A leucine within the heme-binding motif stands at the centre of this site on the target, a c-type cytochrome from Gammaproteobacteria. The binder is a helical minibinder of 63 residues.

Target sequence: MKRYVFLCLMSVTVAQAGTIDSGEEPYERCALCHGLFGVSAHPKFPNLAGQNALYLTAQIEAFINGNRVNDGGQMRNIVTEISATEIEQVVAWFSAQEPAAAVEIDNSDGAKLFDEAGCAQCHVENLAEDEMVPLLHAQHKDYLAKQMRDYRDGNRLGETPDHIESLLKRWTDSEIEAVAMHLASQARSQ

Starting binder: MEVPEEEVEEYISLGEAALREMRERGINDQRIFNRIMKQIARRLGMTEEQIARQLEEVLEELR

The two are predicted to dock like this:
């Protein structure tokens, strides 16, 4: 009994969860920009914590294949270093993390625009588990605004419904900022 | 040719934030530290030693 207790304490080292001692984990390669647990410290890099797993997979593949290029080359450089099996591990890790806390930003105009545009029909209601709809709540405002501008301006072309680009072409930069502020202030429903 | 100063500041700030997160969570894994240093160094065209010196002050401030 006493020997086994001692061994368990020794392995603590281990072992713990980290299970990091079992070798290099692929999600660690993402930590500089996205946070080790998917909460990014810099507003231009998105939070990944709790994100839809199919969406994450699709975006990584889009960077690999050159179908998404609105990252200044930063994601492209990283994703060429991960294998298909490692993609599954990265996605599983981040999608399982606790979502970021919402930032309190008051913007009732953004809330109104988001609702009147019908965005909530896809982004905040029950989603089929097999849909690639990203969670937008509690995401960095600057990231959200940039993505909306990139879709509007043709710098990001989607695997998402084509009507998103048509919708956004009617919005000014100020309206995009207002919607991004609203979304950043909303807690994740799950 | 040379990396813009704003990009240097950006990546140093990312490194600082990553180190702070690891310390706040009690993560002291040299492999992760080395990877962070290598990623920054590669992006900025600097050596890992140069990056470590840039971040040394932050580590001391986080004590």
């Amino acid at each position: 009994m006493k020997r086994y207790v001692f061994l368990c304490l020794m392995s603590v080292t281990v072992a713990q969860a980290g299970t990091i001692d079992s070798g290099e984990e692929p999600y660690e390669r993402c930590a500089l920009c996205h946070g080790l647990f998917g909460v990014s410290a810099h507003p231009k890099f998105p939070n990944l914590a709790g994100q839809n797993a199919l969406y994450l997979t699709a975006q990584i593949e889009a960077f690999i294949n050159g179908n998404r290029v609105n990252d200044g080359g930063q994601m492209r450089n990283i994703v060429t270093e991960i294998s298909a099996t490692e993609i599954e591990q990265v996605v599983a890790w981040f999608s399982a993390q606790e979502p970021a806390a919402a930032v309190e930003i008051d913007n009732s105009d953004g809330a109104k625009l988001f609702d009147e545009a019908g965005c909530a029909q896809c982004h905040v209601e029950n989603l089929a588990e097999d849909e690639m709809v990203p969670l937008l709540h509690a995401q960095h405002k600057d990231y959200l605004a940039k993505q909306m501008r990139d879709y509007r301006d043709g710098n990001r072309l989607g695997e998402t419904p084509d009507h998103i680009e048509s919708l956004l072409k009617r919005w000014t930069d100020s309206e995009i900022e207002a919607v991004a502020m609203h979304l950043a202030s909303q807690a994740r429903s799950q | 040719m040379e990396v813009p100063e704003e990009e240097v500041e950006e990546y140093i700030s990312l490194g600082e934030a990553a180190l702070r997160e690891m310390r706040e969570r009690g993560i002291n894994d040299q492999r992760i530290f080395n990877r962070i240093m290598k990623q920054i160094a590669r992006r900025l065209g600097m050596t890992e030693e140069q990056i470590a010196r840039q971040l040394e002050e932050v580590l001391e401030e986080l004590r």

Structures and outcomes alike are computed, so every verdict comes from a prediction rather than an experiment.

That leucine, target Leu32, initially meets binder Tyr11 and Leu14 from the first helix and Gln39 and Ile40 from the second. Around it, the target presents aromatic loop residues (Phe37, His42, Phe45) and charged side chains (Glu24, Glu28, Arg29, Lys44, Glu81). Each mutant is built on and compared with the current lead, at first the starting binder.

The Y11L/N28K/Q39R mutant is predicted to be about neutral with respect to affinity. Binder Leu11 only grazes target Leu32 and lacks the tyrosine's hydrogen bond to target Gln74. In a shifted pose, binder Arg39 pairs with target Glu81 but lies near the like-charged Arg29, while binder Lys28 makes no lasting contact. Gains and losses may cancel, and the lead stays.

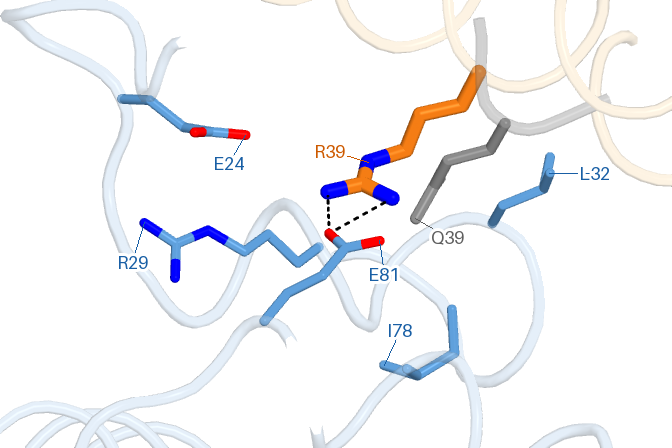
Q39R with target Glu24, Arg29, Leu32, Ile78 and Glu81; in close-ups the old side chain is gray, the new one orange and the target's residues blue. These views use one predicted model apiece and draw its polar contacts as dashes; the text goes by what most predictions agree on, which may be fewer bonds.

What L14E/R31L/I32V does is sharply reduce predicted binding, leaving no reliable pose. Binder Leu14 ordinarily rests against target Leu32, Cys33, His42 and Phase-adjacent Phe45, a largely nonpolar patch where a carboxylate would be costly to bury. The other swaps, which alter binder residues touching target Gly23 and Glu28, may contribute.

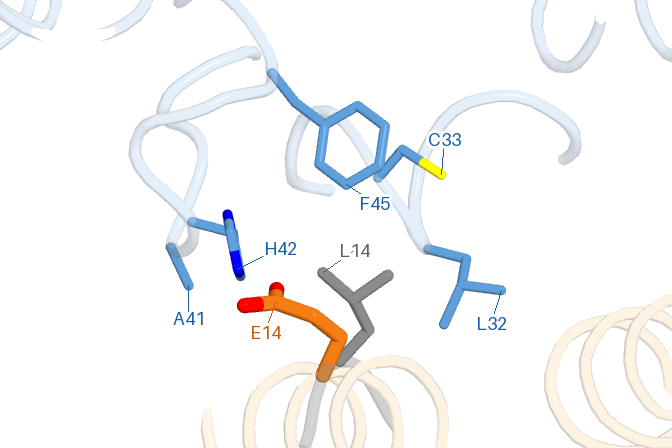
L14E, laid onto the earlier pose, with target Leu32, Cys33, His42 and Phe45.

The binder is next changed by A17P/R25T/I32M. What follows for predicted binding is severe impairment, with no trustworthy placement. Proline probably disturbs the binder's first helix, and threonine may be too short to cover target Phe37 as binder Arg25 does. The part played by binder Met32, near target Glu28, is unresolved.

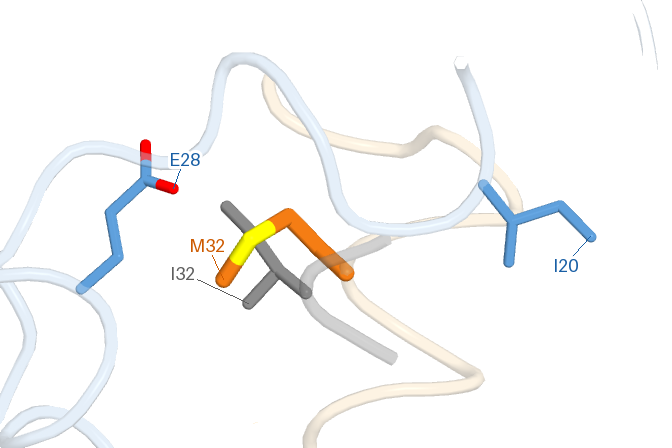
I32M with target Ile20 and Glu28.

The thing to know about L14N/D29Y/I32Y is that it greatly weakens the modelled interaction. No dependable pose emerges, although D29Y removes a charge that sits close to target Glu28. Polar asparagine plausibly suits Leu14's nonpolar patch poorly, but binder position 32 also changes again, so the cause is not isolated.

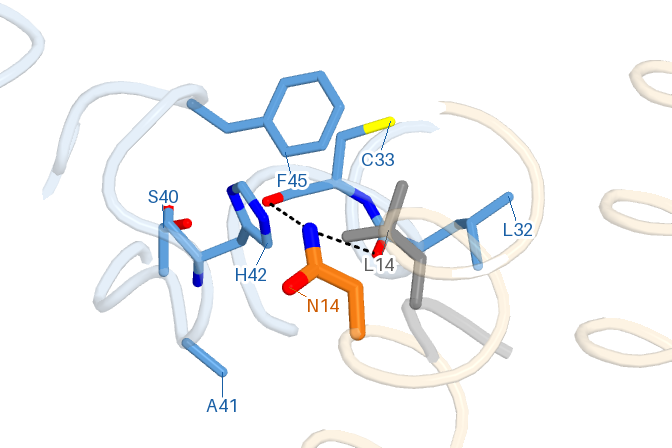
L14N with target Leu32, Cys33, His42 and Phe45.

With E10R/N28R/Q39R included, the binder is expected to outbind the current lead. Binder Arg39 gives up the glutamine's backbone hydrogen bond to target Arg29 but forms a salt bridge with target Glu24, and binder Arg35 gains one with Glu28. Binder Arg10 lies against target His42 and Phe45, though it now faces Lys44 with a like charge; binder Arg28 makes no stable contact. Better pairing with the acidic patch may explain the gain, yet Q39R also appears in the neutral first mutant. All three swaps are carried forward.

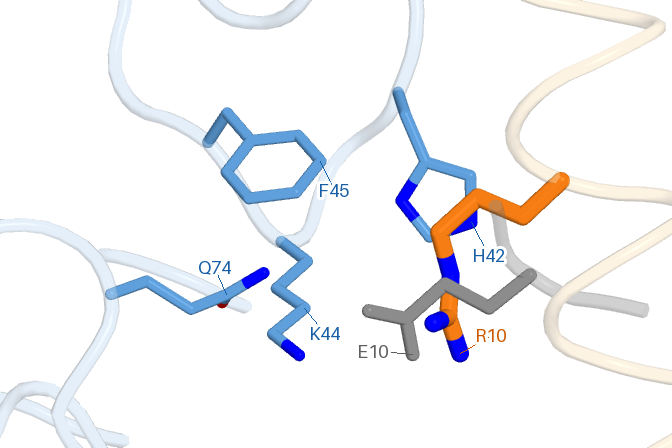
E10R with target His42, Lys44, Phe45 and Gln74.

The R10E/S13F/Q50E mutant enhances predicted affinity and becomes the current lead. Restored binder Glu10 recovers its salt bridge with target Lys44 and hydrogen-bonds to Gln74. Binder Phe13 lays a ring against target Ala41 and His42, where serine had no steady partner, while position 50 stays out of contact. Charge matching and added packing are both plausible contributors.

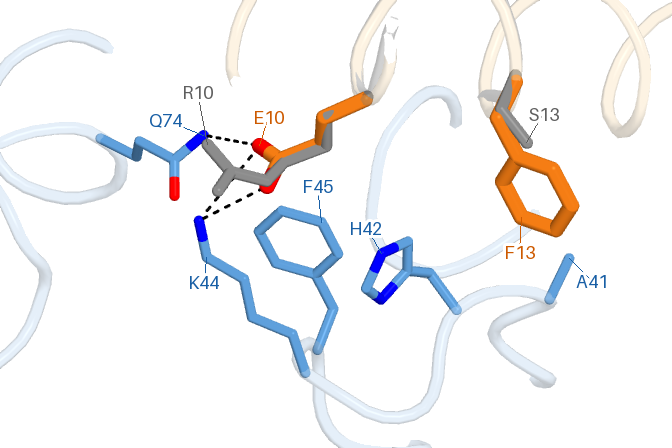
R10E/S13F, with the old binder laid onto the new pose, beside target Ala41, His42, Lys44, Phe45 and Gln74.

What A17L/R39K/R43I does is cut modelled binding considerably. Binder Lys39 keeps the salt bridge to target Glu81 but loses the arginine's packing on Arg29 and Leu32. Binder Leu17 and Ile43 hardly reach the target, like their predecessors. The pose shifts, and binder Glu10 and Phe13 lose some packing on the target's loop, suggesting that the disturbance spreads across the interface.

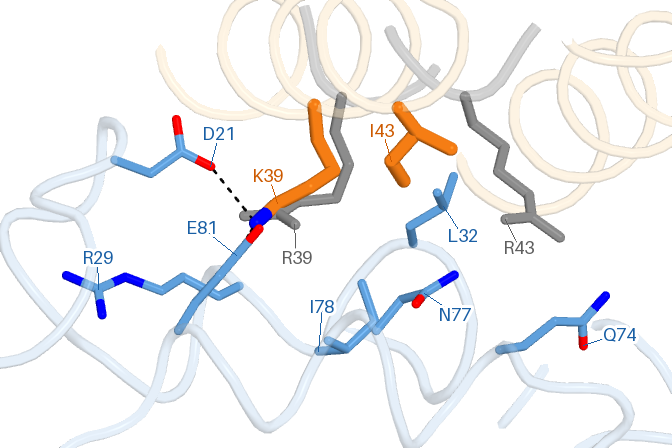
R39K/R43I with target Arg29, Leu32, Gln74, Ile78 and Glu81.

The binder is changed by Y11W/L14N/R35L, and a large predicted impairment follows, without a credible pose. Tryptophan replaces the tyrosine that bonds to target Gln74, binder position 14 again turns polar, and binder Leu35 cannot reproduce the salt bridge to target Glu28. The latter two are the likelier causes.

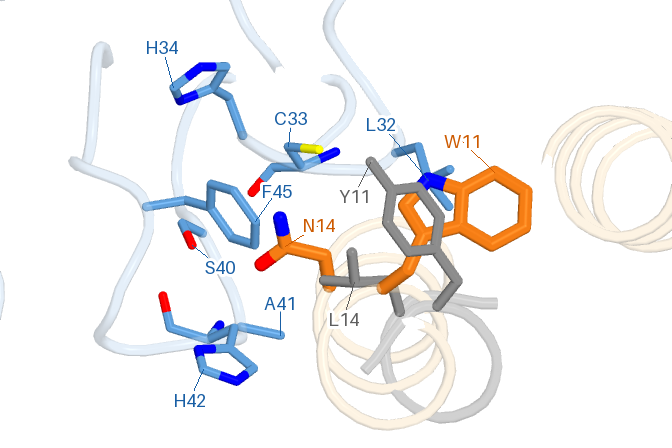
L14N/Y11W, laid onto the earlier pose, with target Leu32, Cys33, His42 and Phe45.

The main point about F13Y/R25W/I27Q is that it substantially weakens the computed interaction. Binder Tyr13 retains contact with target His42 and hydrogen-bonds to the Ala41 backbone. However, binder Trp25 settles on target Leu36 instead of Phe37, and binder Gln27 loses the isoleucine's hold on that same ring. Uncovering Phe37 probably outweighs the new bond.

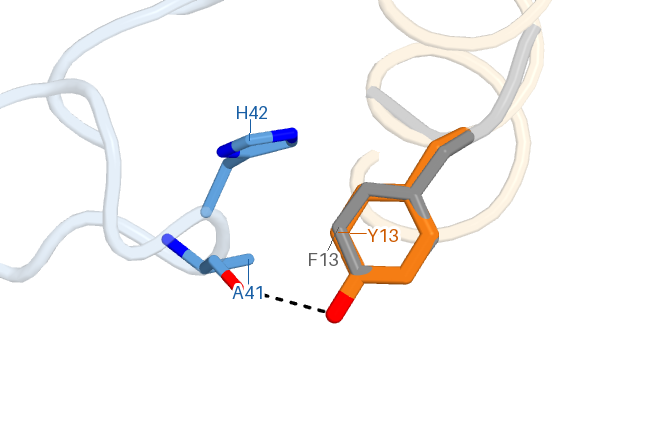
F13Y, with the old binder laid onto the new pose, beside target Ala41 and His42.

As long as N34D/I40Q is included, the binder is predicted to outperform the current lead, and both swaps are kept. Binder Gln40 still touches target Leu32, and position 34 makes no persistent contact before or after. The pose shifts so that binder Ile36 packs against target Ala31 and Leu32, and binder Met37 against Leu32. This fuller enclosure may more than repay the lost hydrogen bonds to target Gln74.

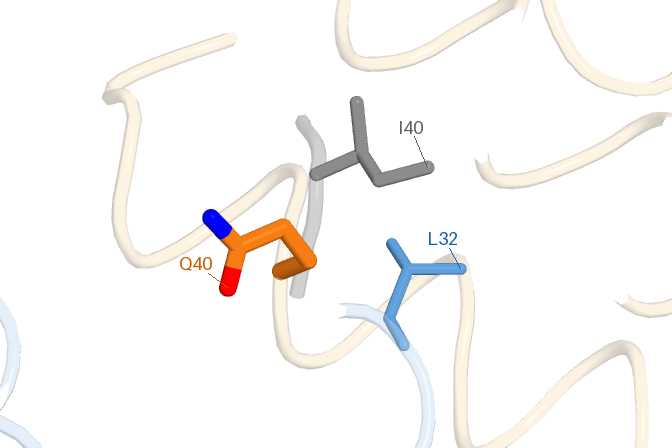
I40Q with target Leu32.

The I36A/R43I mutant greatly reduces predicted affinity. Binder Ala36 no longer reaches target Ala31 or Leu32. In the current lead, binder Arg43 bonds to the target's Arg29 backbone, packs against Ile78 and pairs with Glu81; isoleucine does none of this and merely brushes Leu32. Either loss could account for the decline.

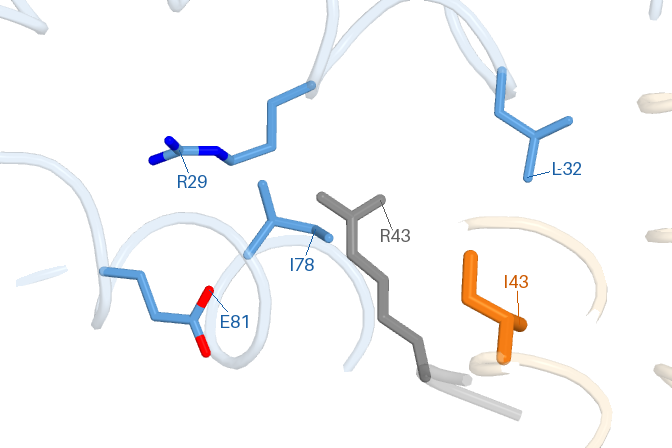
R43I with target Arg29, Leu32, Ile78 and Glu81.

What A17S/A18L does, basically, is leave predicted binding as it was. Binder Ser17, like alanine, scarcely touches target Ala41. Binder Leu18 adds packing on target Leu32, and binder Glu21 gains backbone hydrogen bonds to target Leu36 and Phe37, but binder Ile36 loses target Ala31. The extra contacts bring no clear benefit, and the swaps are not retained.

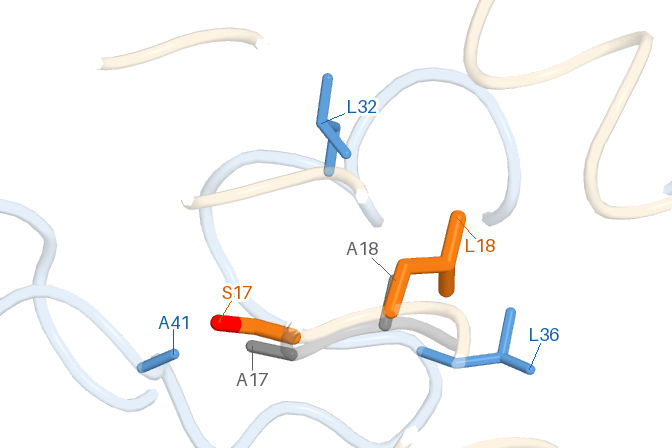
A18L/A17S with target Leu32, Leu36 and Ala41.

When the binder is changed by A17V/E21P, the result is a steep fall in computed binding and no convincing pose. Both original residues touch the target only lightly, so lost contacts explain little. Proline and β-branched valine are poor helix formers and may distort the binder's first helix.

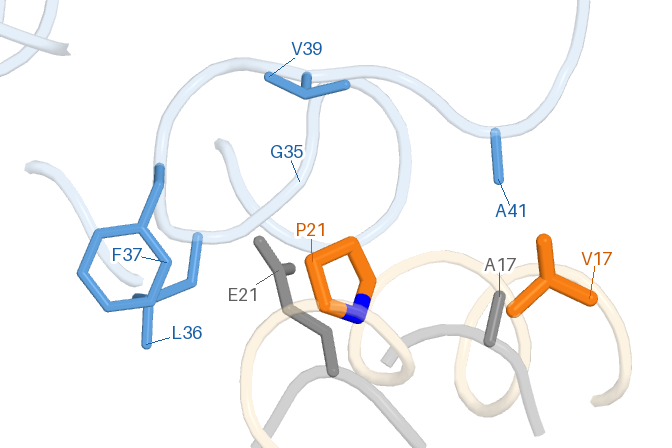
A17V/E21P with target Gly35, Leu36, Phe37 and Ala41.

The thing to note about E10V/R31Y/R35A is that it severely weakens the predicted interaction, leaving the placement uncertain. Binder Arg31 has no regular partner in the lead, but the other swaps remove salt bridges to target Lys44 and Glu28. Since an earlier lead manages without the Lys44 bridge, losing binder Arg35 may matter more.

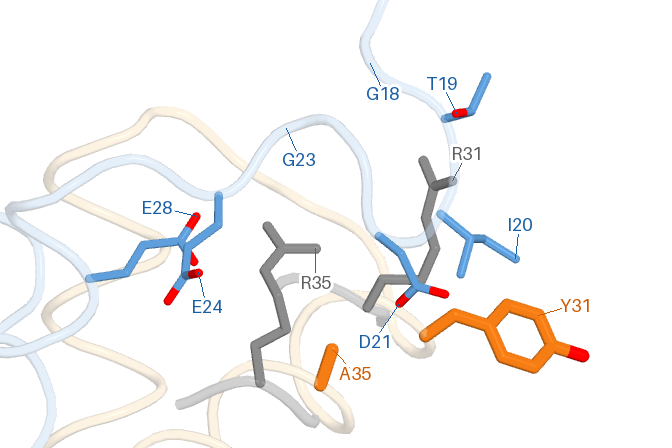
R31Y/R35A, laid onto the earlier pose, with target Asp21, Gly23, Glu24 and Glu28.

With Y11W/G15V/I36M, the binder is expected to track the current lead closely, and the lead is unchanged. Binder Met36 preserves packing on target Ala31 and Leu32. Binder Val15 gains contact with Leu32 as Trp11 and Met37 withdraw from it, so coverage of the leucine seems redistributed rather than increased.

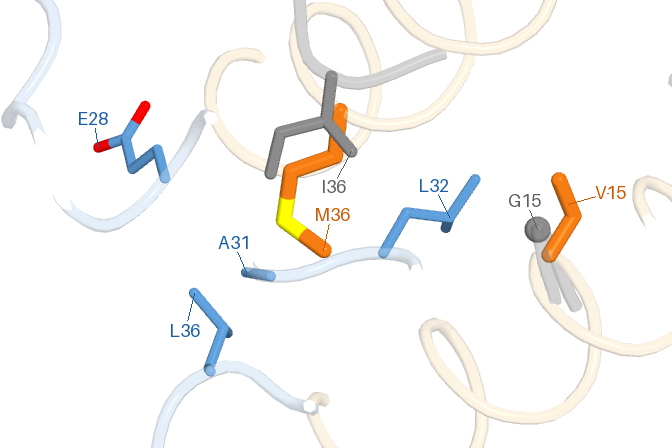
I36M/G15V with target Glu28, Ala31, Leu32 and Leu36.

The A18L/R25K/R31D mutant is roughly neutral in predicted affinity and is not carried forward. Binder Lys25 rests on target Phe37 as arginine does, suggesting that either long basic side chain serves. Binder position 31 remains out of contact despite its reversed charge, and Leu18 again reaches target Leu32 while binder Ile36 slips off Ala31.

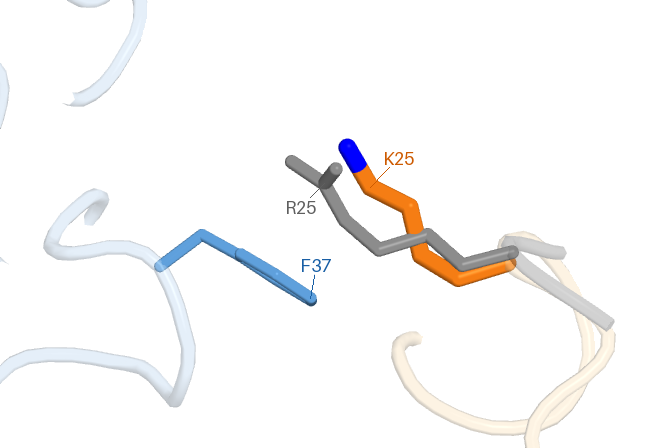
R25K with target Phe37.

What F13H/I36V/R39A does is reduce modelled binding drastically, with no reliable pose. Binder position 13 becomes more polar beside target Ala41 and His42, position 36 shortens beside Ala31 and Leu32, and alanine forfeits binder Arg39's salt bridges to target Glu24 and Glu81. Their separate costs cannot be distinguished.

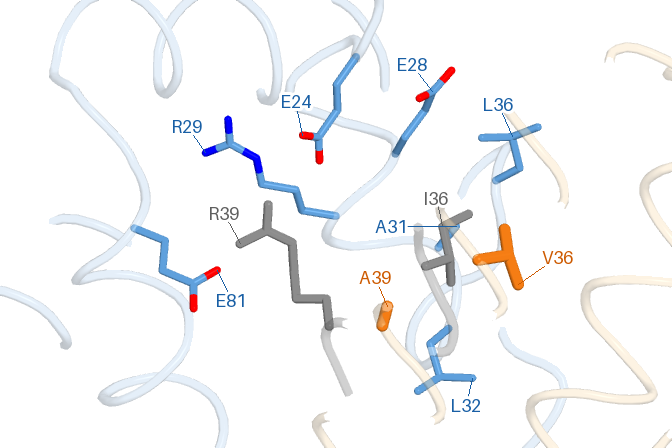
R39A/I36V with target Glu24, Arg29, Ala31, Leu32 and Glu81.

The best design overall is the lead established by N34D/I40Q, which differs from the start by S13F/N28R/N34D/Q39R/I40Q/Q50E. Its interface is modelled with confidence, and it is predicted to bind far better than the starting binder.

Final binder: MEVPEEEVEEYIFLGEAALREMRERGIRDQRIFDRIMKRQARRLGMTEEEIARQLEEVLEELR

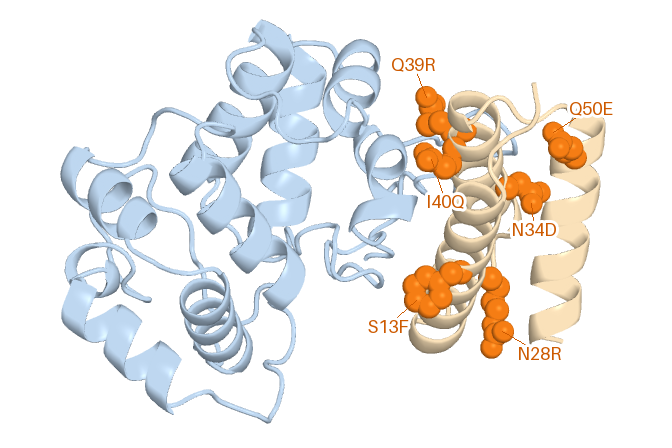
The whole final complex, with the target pale blue, the binder pale orange and side chains that differ from the start shown as orange spheres.

The predictions favor a binder that encloses target Leu32 with Tyr11, Leu14, Ile36, Met37 and Gln40. Position 14 appears to need a nonpolar side chain and position 36 one as large as isoleucine or methionine, while position 11 is more forgiving. On the target's loops, they favor binder Phe13 against Ala41 and His42, binder Glu10 opposite Lys44, and binder Ile27 with arginine or lysine at 25 over Phe37. Arginines at binder positions 35, 39 and 43 suit target Glu24, Glu28 and Glu81. Because the swaps come in groups, these preferences remain inferences. The changes to avoid are those that accompany large predicted losses: proline in the first helix, a polar residue at 14, a smaller one at 36, uncovering target Phe37, and replacing the arginines that face the acidic patch.